# Editing a minibinder against an Spx/MgsR family regulator

The target is an Spx/MgsR family RNA polymerase-binding regulatory protein from a Calditrichota bacterium, and the binder is a helical miniprotein of 83 residues.

Target sequence: MIKVYGVPSCDQIKKTKTFFQKENIEFTFVNIRKETLDRDKLNKVIDQLGIDVVLNRRGMLYRKLGLKDKNLNNDQLADELFNEQGMIKRPLIEQGKLFHIGYNEQEILKFLKE

Starting binder: PPDYGFMSEQEEQEFIESAFEELQDMYEYYEEKYGGQFESKDDLLDALEQEMINEVYEETDDEQAIDFSIYLVREWVRQKKQQ

In silico complex, binder last:
């Protein structure tokens, strides 16, 4: 079972959905503004991919929280990310116990074959 | 509205609703943090509009996505000014 996490108004989400539909890849879309990840799942994503891969440091939410100037360690950054999951990079793609971030069709196909 | 490739009516509605929710959330943040720095609601909305347009260019290089997203930002601001 494949899940795609993000928000409907994101261009990369629209492209991911279109790509999966075109390739006949069955998936469930999860709107993270309506259904956030629980702590255990977010921890697994961060453990597998690394906080620097998961955390979007370039968006308005990161700037809004002033995180650039706070010198937070990785555990503190993970807490901030849990409390504001709009900072998770999109798409986040889950298959079984494995996770992938980003819209690149060749990388996604490689990931799904793992 | 600008062309953004195919979306079903339901998909387009969900896209627009999600975009408007994000705009409303950011407006509330701007009002709380910066509201006292503006002479009017319209001035605050003009500043927010420019910031959100800048973010659209940061998020994607797809010209159709950019055009559609900017249209939504401007339309939301226009509607908000009339309330």
């Amino acid at each position: 079972m494949i899940k795609v996490y993000g928000v409907p108004s994101c261009d990369q989400i629209k492209k991911t959905k279109t790509f999966f539909q075109k390739e006949n890849i069955e998936f469930t879309f999860v709107n993270i503004r309506k259904e956030t990840l629980d702590r255990d799942k977010l921890n697994k994503v961060i453990d597998q991919l690394g906080i620097d891969v998961v955390l979007n440091r370039r968006g308005m939410l990161y700037r809004k929280l002033g995180l650039k100037d706070k010198n937070l360690n990785n555990d503190q950054l993970a807490d901030e990310l849990f409390n504001e999951q709009g900072m998770i990079k999109r798409p986040l793609i889950e298959q079984g116990k494995l996770f992938h971030i980003g819209y690149n069709e060749q990388e996604i196909l490689k990931f799904l074959k793992e | 509205p600008p062309d953004y490739g195919f979306m079903s009516e339901q998909e387009e509605q969900e896209f627009i609703e999600s975009a408007f929710e994000e705009l409303q959330d950011m407006y509330e943040y701007y009002e709380e943090k910066y509201g006292g720095q503006f002479e009017s609601k319209d001035d605050l909305l003009d500043a927010l509009e420019q910031e959100m347009i800048n973010e659209v260019y940061e998020e994607t290089d797809d010209e159709q996505a950019i055009d559609f997203s900017i249209y939504l930002v401007r339309e939301w601001v226009r509607q908000k000014k009339q309330q």

One side of the target's site consists of a loop bearing P8 and S9 and a helix bearing D11, K14 and K15. Another loop presents the basic pair R33 and K34, and a further helix offers M60 beside R63 and K64. The starting binder meets this largely positive surface mainly with its first two helices and its loops.

All structures and effects on binding here are computed, with each outcome judged from a predicted interface and none measured.

## Round 1: E21→R

With E21→R, predicted binding is much weaker. The glutamate, in binder helix 1, forms a salt bridge with target K34, whereas the arginine variant cannot be placed reliably on the target. Reversing the charge probably turns attraction into repulsion, and the starting design stays.

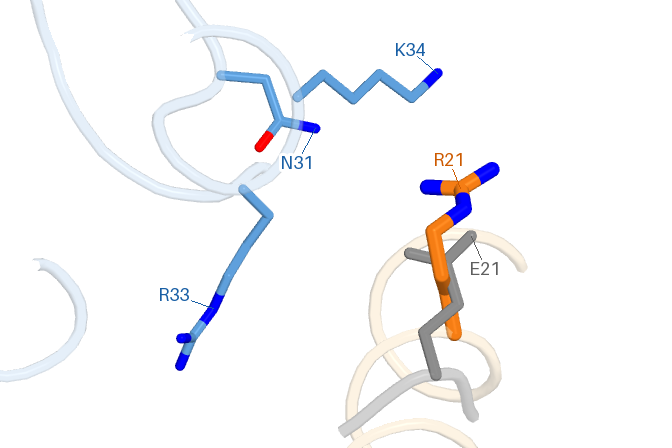
E21→R, with the old side chain in gray, the new one in orange, and target N31, R33 and K34 in blue. Throughout, dashed lines are the polar contacts of just the one model drawn; the text goes by what most predictions agree on, which may be fewer bonds.

## Round 2: E22→Y + D62→K

The pair E22→Y + D62→K is strongly disfavored by the calculation. Binder E22 hydrogen-bonds to target S9 and rests against R33, while the binder's loop residue D62 pairs with target K15. No dependable binding mode remains after the edits. Either the bulky ring or the reversed charge could be responsible.

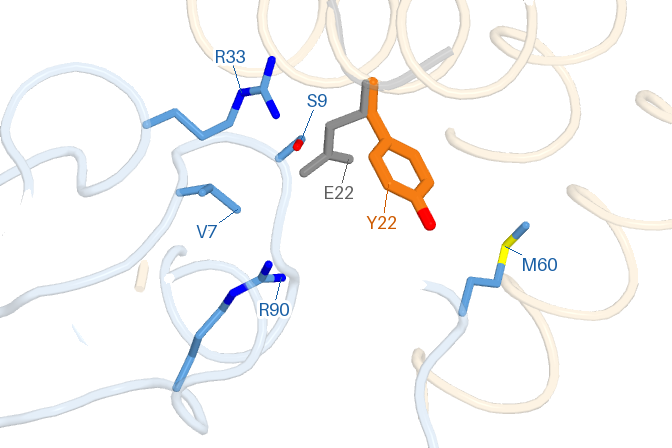
E22→Y, overlaid on the earlier design's pose, with target V7, S9, R33, M60 and R90.

## Round 3: Y30→H + E55→Q

Y30→H + E55→Q outperforms the starting design in silico. In binder helix 1, Y30 has no consistent partner, but histidine hydrogen-bonds to target K64. In helix 2, glutamine keeps the contact of E55 with target M60 and gives up its salt bridge to R63. Binder E22 also loses its packing against target R33.

The new hydrogen bond may outweigh these losses, though neither edit is tested alone. Both carry forward into the best design so far.

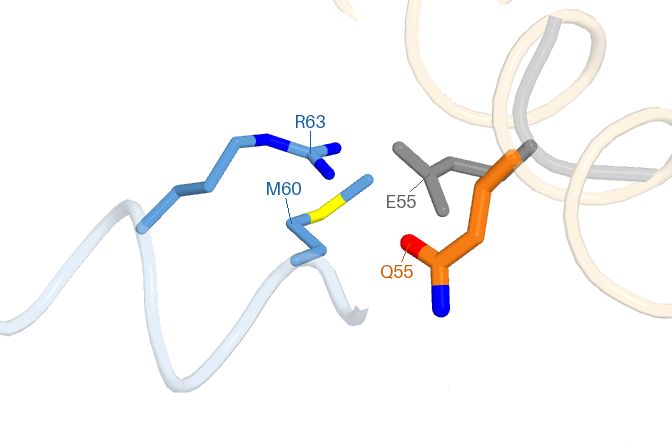
E55→Q beside target M60 and R63.

## Round 4: F15→M + E58→K

A design carrying F15→M + E58→K is expected to be a much weaker binder. The ring of F15, in binder helix 1, lies against target P8 and S9, and E58 in helix 2 grazes target R58. The variant has no convincing placement. Aromatic rings stack well on proline, so losing this one may be costly, as may putting lysine near arginine.

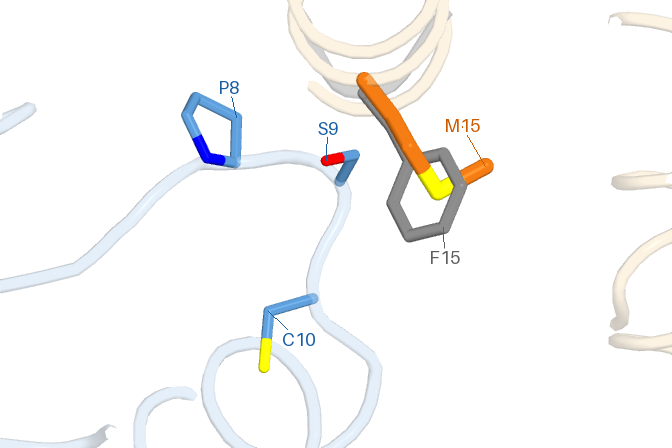
F15→M with target P8, S9 and C10.

## Round 5: F15→G + T60→R

F15→G + T60→R underperforms by a wide margin in silico. Glycine removes the ring covering target P8 and S9 and tends to destabilize helices. Arginine replaces a compact loop threonine that touches and hydrogen-bonds to target D11. Although its charge could suit that aspartate, no reliable complex emerges, and the two effects cannot be separated.

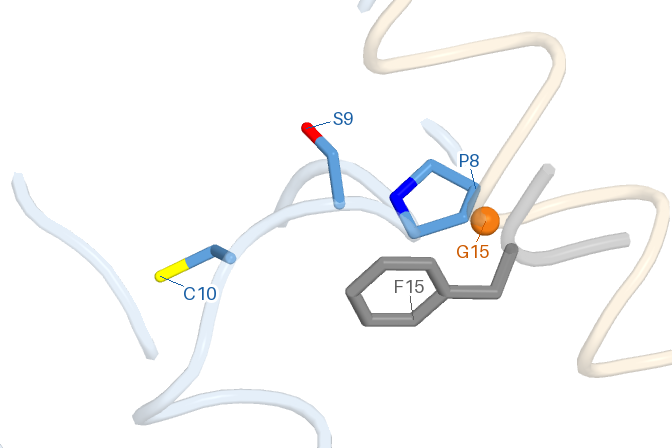
F15→G next to target P8, S9 and C10.

## Round 6: F15→Y + Y29→D

Predicted binding is far weaker after F15→Y + Y29→D. Tyrosine adds a hydroxyl to the ring facing target P8 and S9. Aspartate removes the helix 1 ring that leans on target K64 and hydrogen-bonds to its backbone. The variant's position is uncertain, so crowding at one spot and lost packing at the other both remain plausible causes.

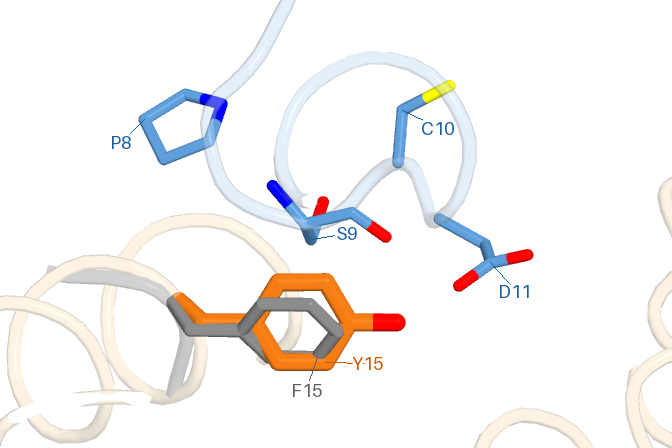
F15→Y, superimposed on the earlier design's pose, with target P8, S9, C10 and D11.

## Round 7: S18→F + E22→D

The calculation heavily disfavors S18→F + E22→D. Binder S18, in helix 1, nestles against target P8 and S9 and hydrogen-bonds to the backbone and side chain of S9. Binder E22 by now only brushes target S9 and R33. Phenylalanine is large and has no hydroxyl, which may explain why no settled binding mode appears, although the shortened acid could contribute.

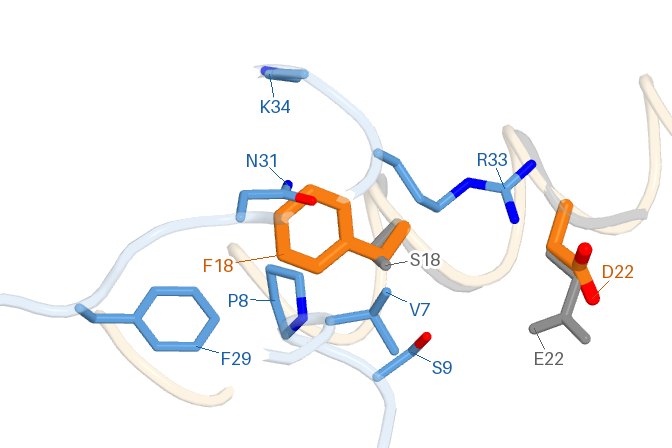
S18→F + E22→D, laid onto the earlier design's pose, with target residues including P8, S9, R33 and K34.

## Round 8: M7→L

With M7→L, the design is predicted to bind more tightly. This residue of the binder's N-terminal loop moves its contact from target K14 to T18. Binder F6 now lies against target K14, and binder G5 makes a backbone hydrogen bond to it. Farther away, binder H30 adds packing against target K64.

The branched leucine seems to seat the loop better along the target helix, and it joins the best design so far.

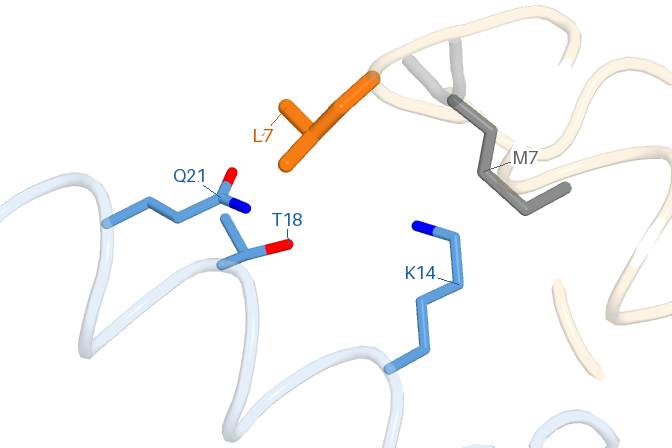
M7→L with target K14, T18 and Q21.

## Round 9: S18→V

S18→V is predicted to bind far more weakly. The binder shifts, and valine ends up against target R58 instead of P8 and S9. Binder L7 leaves target T18, and backbone hydrogen bonds vanish between binder E21 and target R33 and between binder Y29 and target K64. This single edit suggests that serine's small size and hydroxyl help align the whole interface.

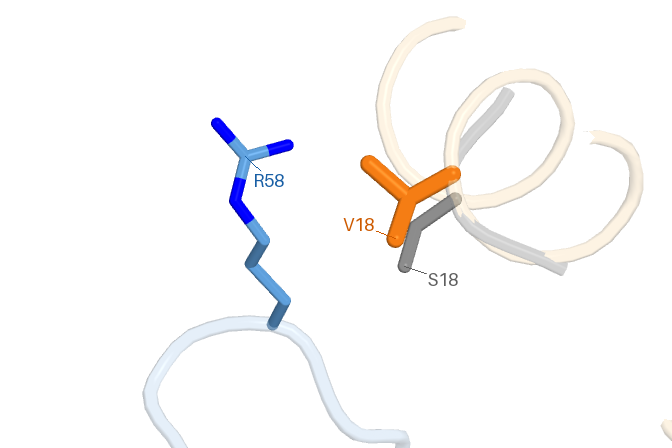
S18→V near target R58, with the old binder laid onto the new pose.

## Round 10: H30→E

H30→E leaves predicted binding about the same. Histidine hydrogen-bonds to target K64 and rests against it, while glutamate forms a salt bridge with the same lysine. Binder L7 also gains contact with target Q21. The two ways of engaging the lysine appear comparable, and the best design so far keeps H30.

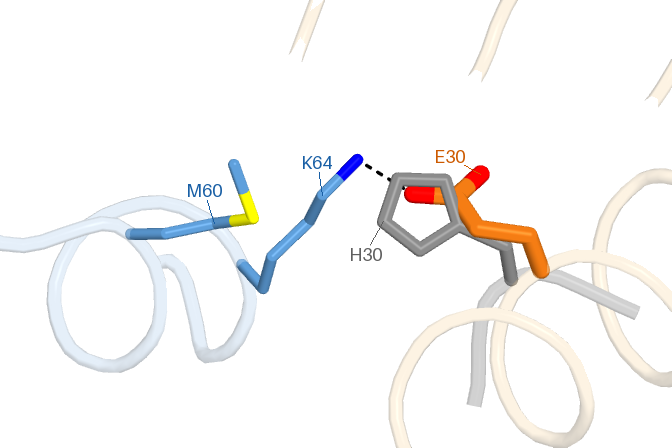
H30→E beside target M60 and K64.

## Round 11: L7→V + E51→F

Together, L7→V + E51→F underperform in silico. The shorter valine touches target Q21 in place of T18. In binder helix 2, phenylalanine preserves the contact of E51 with target M60 but cannot replace its salt bridge to K64. Binder H30 also lets go of that lysine, and binder E21 loses its backbone hydrogen bond with target R33. A looser hold on target K64 is a plausible cause, though the valine may matter too.

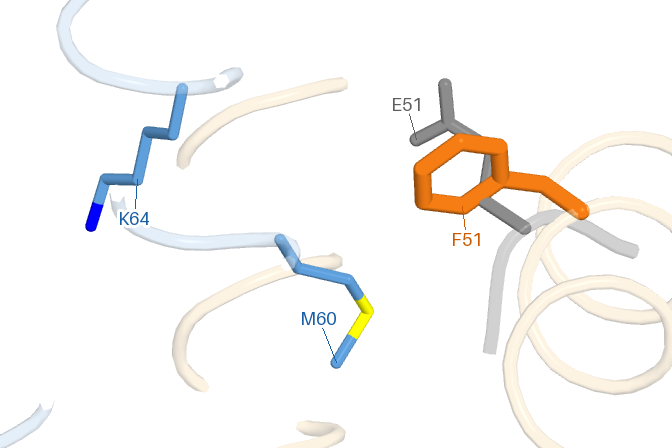
E51→F with target M60 and K64.

## Round 12: A47→D + E59→D

A47→D + E59→D is favored by the calculation. Both positions lie in binder helix 2, and neither holds a lasting target contact before or after. Elsewhere, binder E21 trades its backbone hydrogen bond with target R33 for a salt bridge. Binder Y29 releases the backbone of target K64, gaining packing against L61 and a hydrogen bond to E84, while binder H30 loses its packing on the lysine.

Direct contacts do not explain the result; extra negative charge or a small adjustment of the helices might. Both edits enter the best design so far.

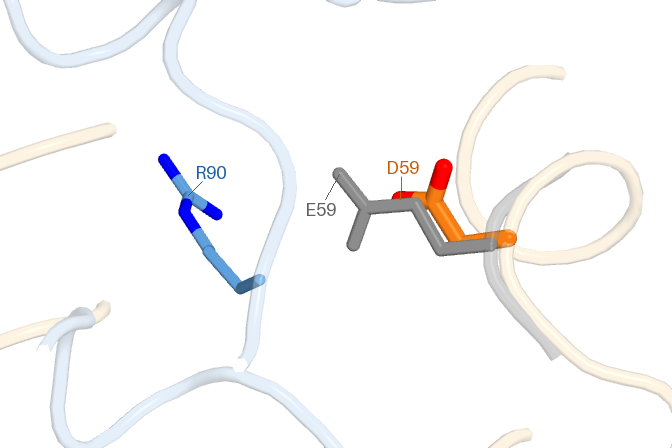
E59→D shown with target R90.

## Round 13: D62→K

D62→K is expected to make a far weaker binder. This loop aspartate sits near the like charge of target D11, but it also touches target K15 and forms a salt bridge with it. With lysine, the binder finds no trustworthy position. Pairing with target K15 apparently matters more than relieving repulsion from D11, which may also account for round 2.

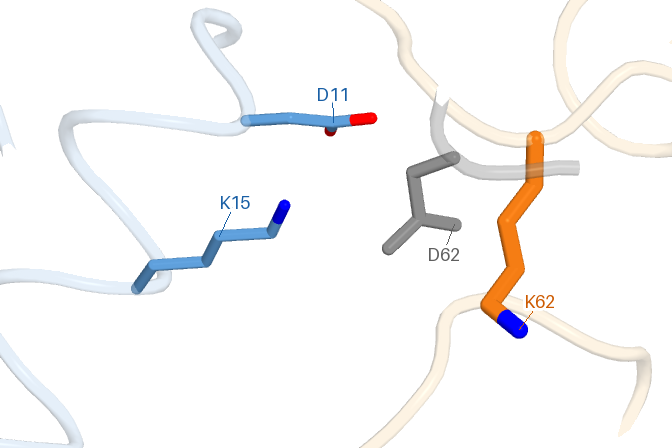
D62→K with target D11 and K15.

## Round 14: M52→Y + Q55→W

Predicted binding is much weaker with M52→Y + Q55→W. Both helix 2 positions still touch target M60, and tryptophan retains the contact with target G59 and the hydrogen bond to the R58 backbone. However, glutamine's hydrogen bond to target R63 disappears. Binder E51 loses its salt bridge to that arginine, binder E58 switches to it from target R58, and binder M26 parts from target K64. The larger rings seem to disturb the surrounding polar network.

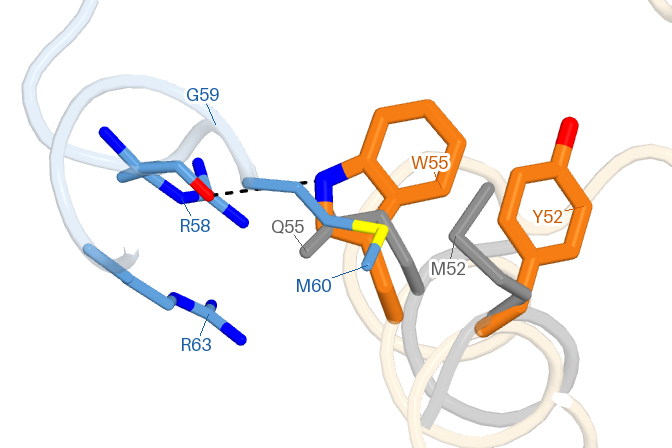
M52→Y + Q55→W with target R58, G59, M60 and R63.

## Round 15: S18→N + A19→Q

The calculation disfavors S18→N + A19→Q. Asparagine stays against target P8 and S9 and hydrogen-bonds to the S9 side chain, but no longer to its backbone. Binder position 19 only skims that serine in either form. Along helix 1, M26 loses target K64, and Y29 loses target L61 and E84. Even a polar replacement for binder S18 may fit less well, although this pair does not isolate it.

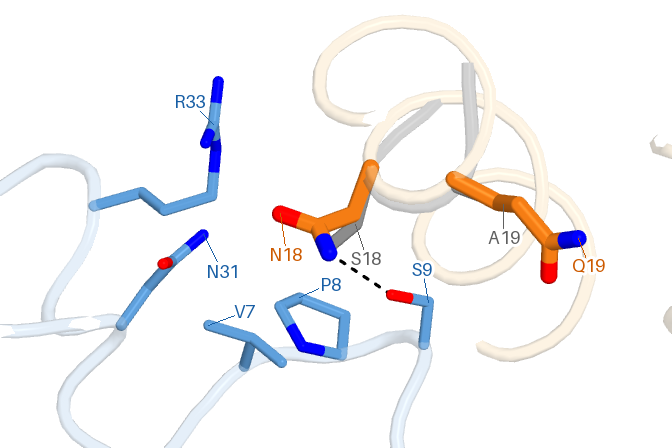
S18→N + A19→Q with target V7, P8, S9, N31 and R33.

## Round 16: M26→V + T60→K

The variant M26→V + T60→K is predicted to bind more weakly. From binder helix 1, methionine spans target M60, L61 and K64, whereas valine reaches only M60. Lysine replaces threonine's hydrogen bond and packing at target D11 with a salt bridge. Binder Y29 moves from target L61 and E84 to M60, binder H30 loses its bond to target K64, and binder L7 picks up target Q21. The new contacts apparently fail to make up for those lost.

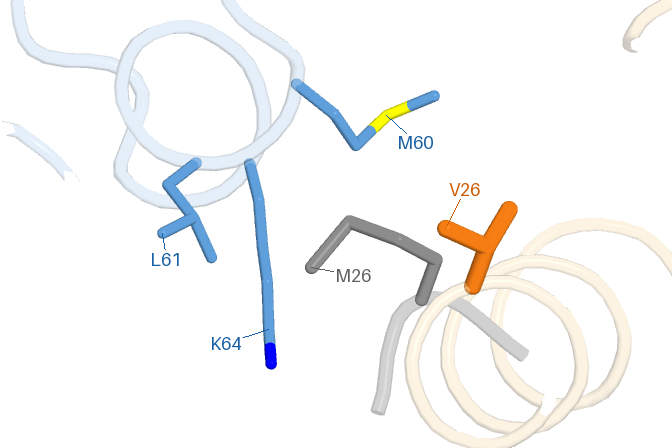
M26→V facing target M60, L61 and K64.

## Round 17: F15→W + D62→N

In silico, F15→W + D62→N underperforms severely. Tryptophan enlarges the ring that meets target P8 and S9, and asparagine removes the charge that pairs with target K15. The resulting complex is too uncertain for its contacts to be read. Losing the acid would fit round 13, but the larger ring may share the blame.

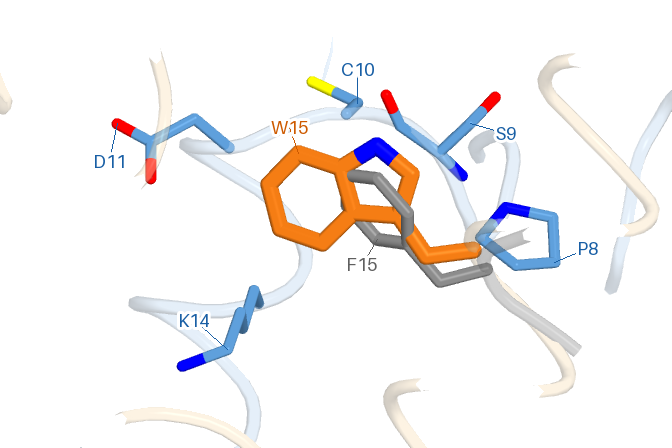
F15→W, overlaid on the earlier design's pose, with target P8, S9, C10, D11 and K14.

## Round 18: E21→I + Y34→F

E21→I + Y34→F is expected to give a weaker binder. Binder E21 forms salt bridges with target R33 and K34, while isoleucine scarcely reaches R33. Later in helix 1, Y34 has only a glancing contact with target K64, and phenylalanine has no stable one. The lost charge pairing is the likelier cause, in line with round 1.

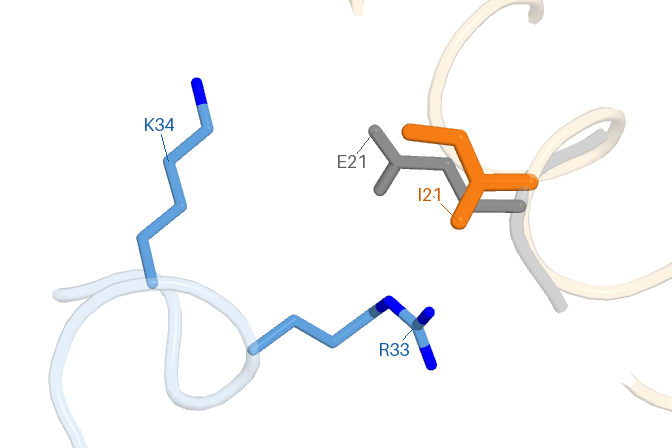
E21→I beside target R33 and K34.

## Round 19: F15→W + E51→P

With F15→W + E51→P, predicted binding is weaker. Tryptophan covers target P8 and S9 and extends to C10, D11 and K14. Proline gives up the salt bridges to target R63 and K64, hardly meets M60 and may distort binder helix 2. Backbone hydrogen bonds form between binder A19 and target S9 and between binder Q55 and target M60, but the one linking binder Y4 to target K14 breaks. Binder M26 and Y29 also lose their packing against target K64.

Tryptophan can therefore be accommodated in a modelled complex, which points toward D62→N as the larger problem in round 17, without showing that tryptophan helps.

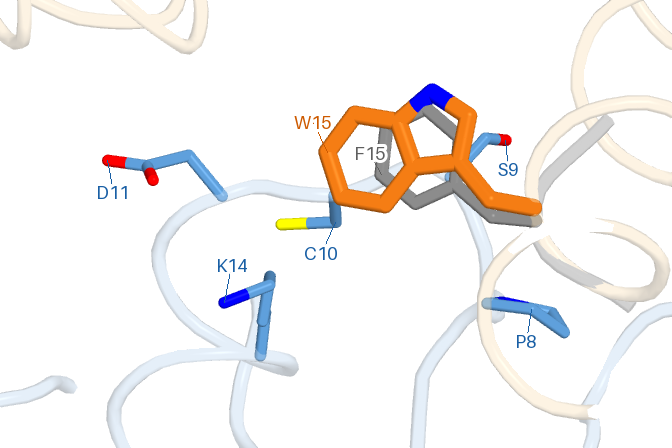
F15→W among target P8, S9, C10, D11 and K14.

## The final design

The best design overall comes from round 12 and carries M7→L + Y30→H + A47→D + E55→Q + E59→D. It is predicted to bind much more tightly than the starting design, and its interface is modelled with confidence.

Final binder: PPDYGFLSEQEEQEFIESAFEELQDMYEYHEEKYGGQFESKDDLLDDLEQEMINQVYEDTDDEQAIDFSIYLVREWVRQKKQQ

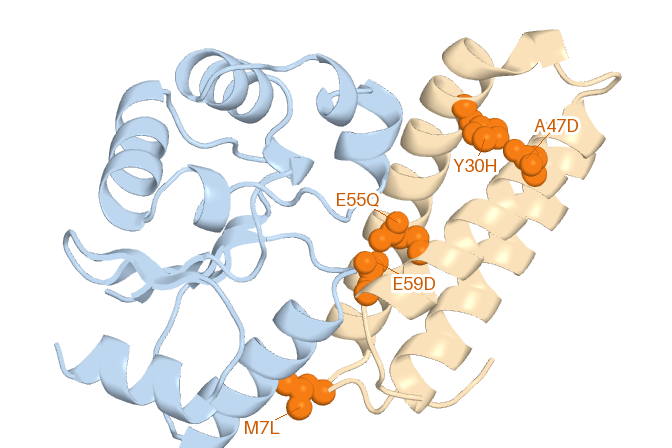
The final complex, with the target in pale blue, the binder in pale orange and the side chains that differ from the start as orange spheres.

## What this target wants from a binder

The predictions favor acidic side chains opposite the target's basic ones: binder E21 and D25 at the target's R33 and K34 loop, binder E51 at target R63 and K64, binder E58 at target R58, and binder D62 at target K15. Reversing the charge at binder position 21 or 62 is enough to lose a reliable modelled complex.

At target P8 and S9, the favored pairing is phenylalanine at binder position 15 with a small, hydrogen-bonding serine at 18. Nearby, leucine at binder position 7 meets target T18 while the preceding loop residues hold K14, and binder Y4 and T60 offer hydrogen bonds to target D11.

Around target M60, L61 and K64, the preferred design packs with flexible methionines at binder positions 26 and 52 and a tyrosine at 29. Polar residues border this patch, including binder Q55 and either histidine or glutamate at 30.

The calculations argue against positive charges facing the target's lysines, larger residues at binder position 18, paired bulky rings at 52 and 55, and combinations that trade salt bridges for nonpolar side chains. They favor modest edits that keep these central contacts in place.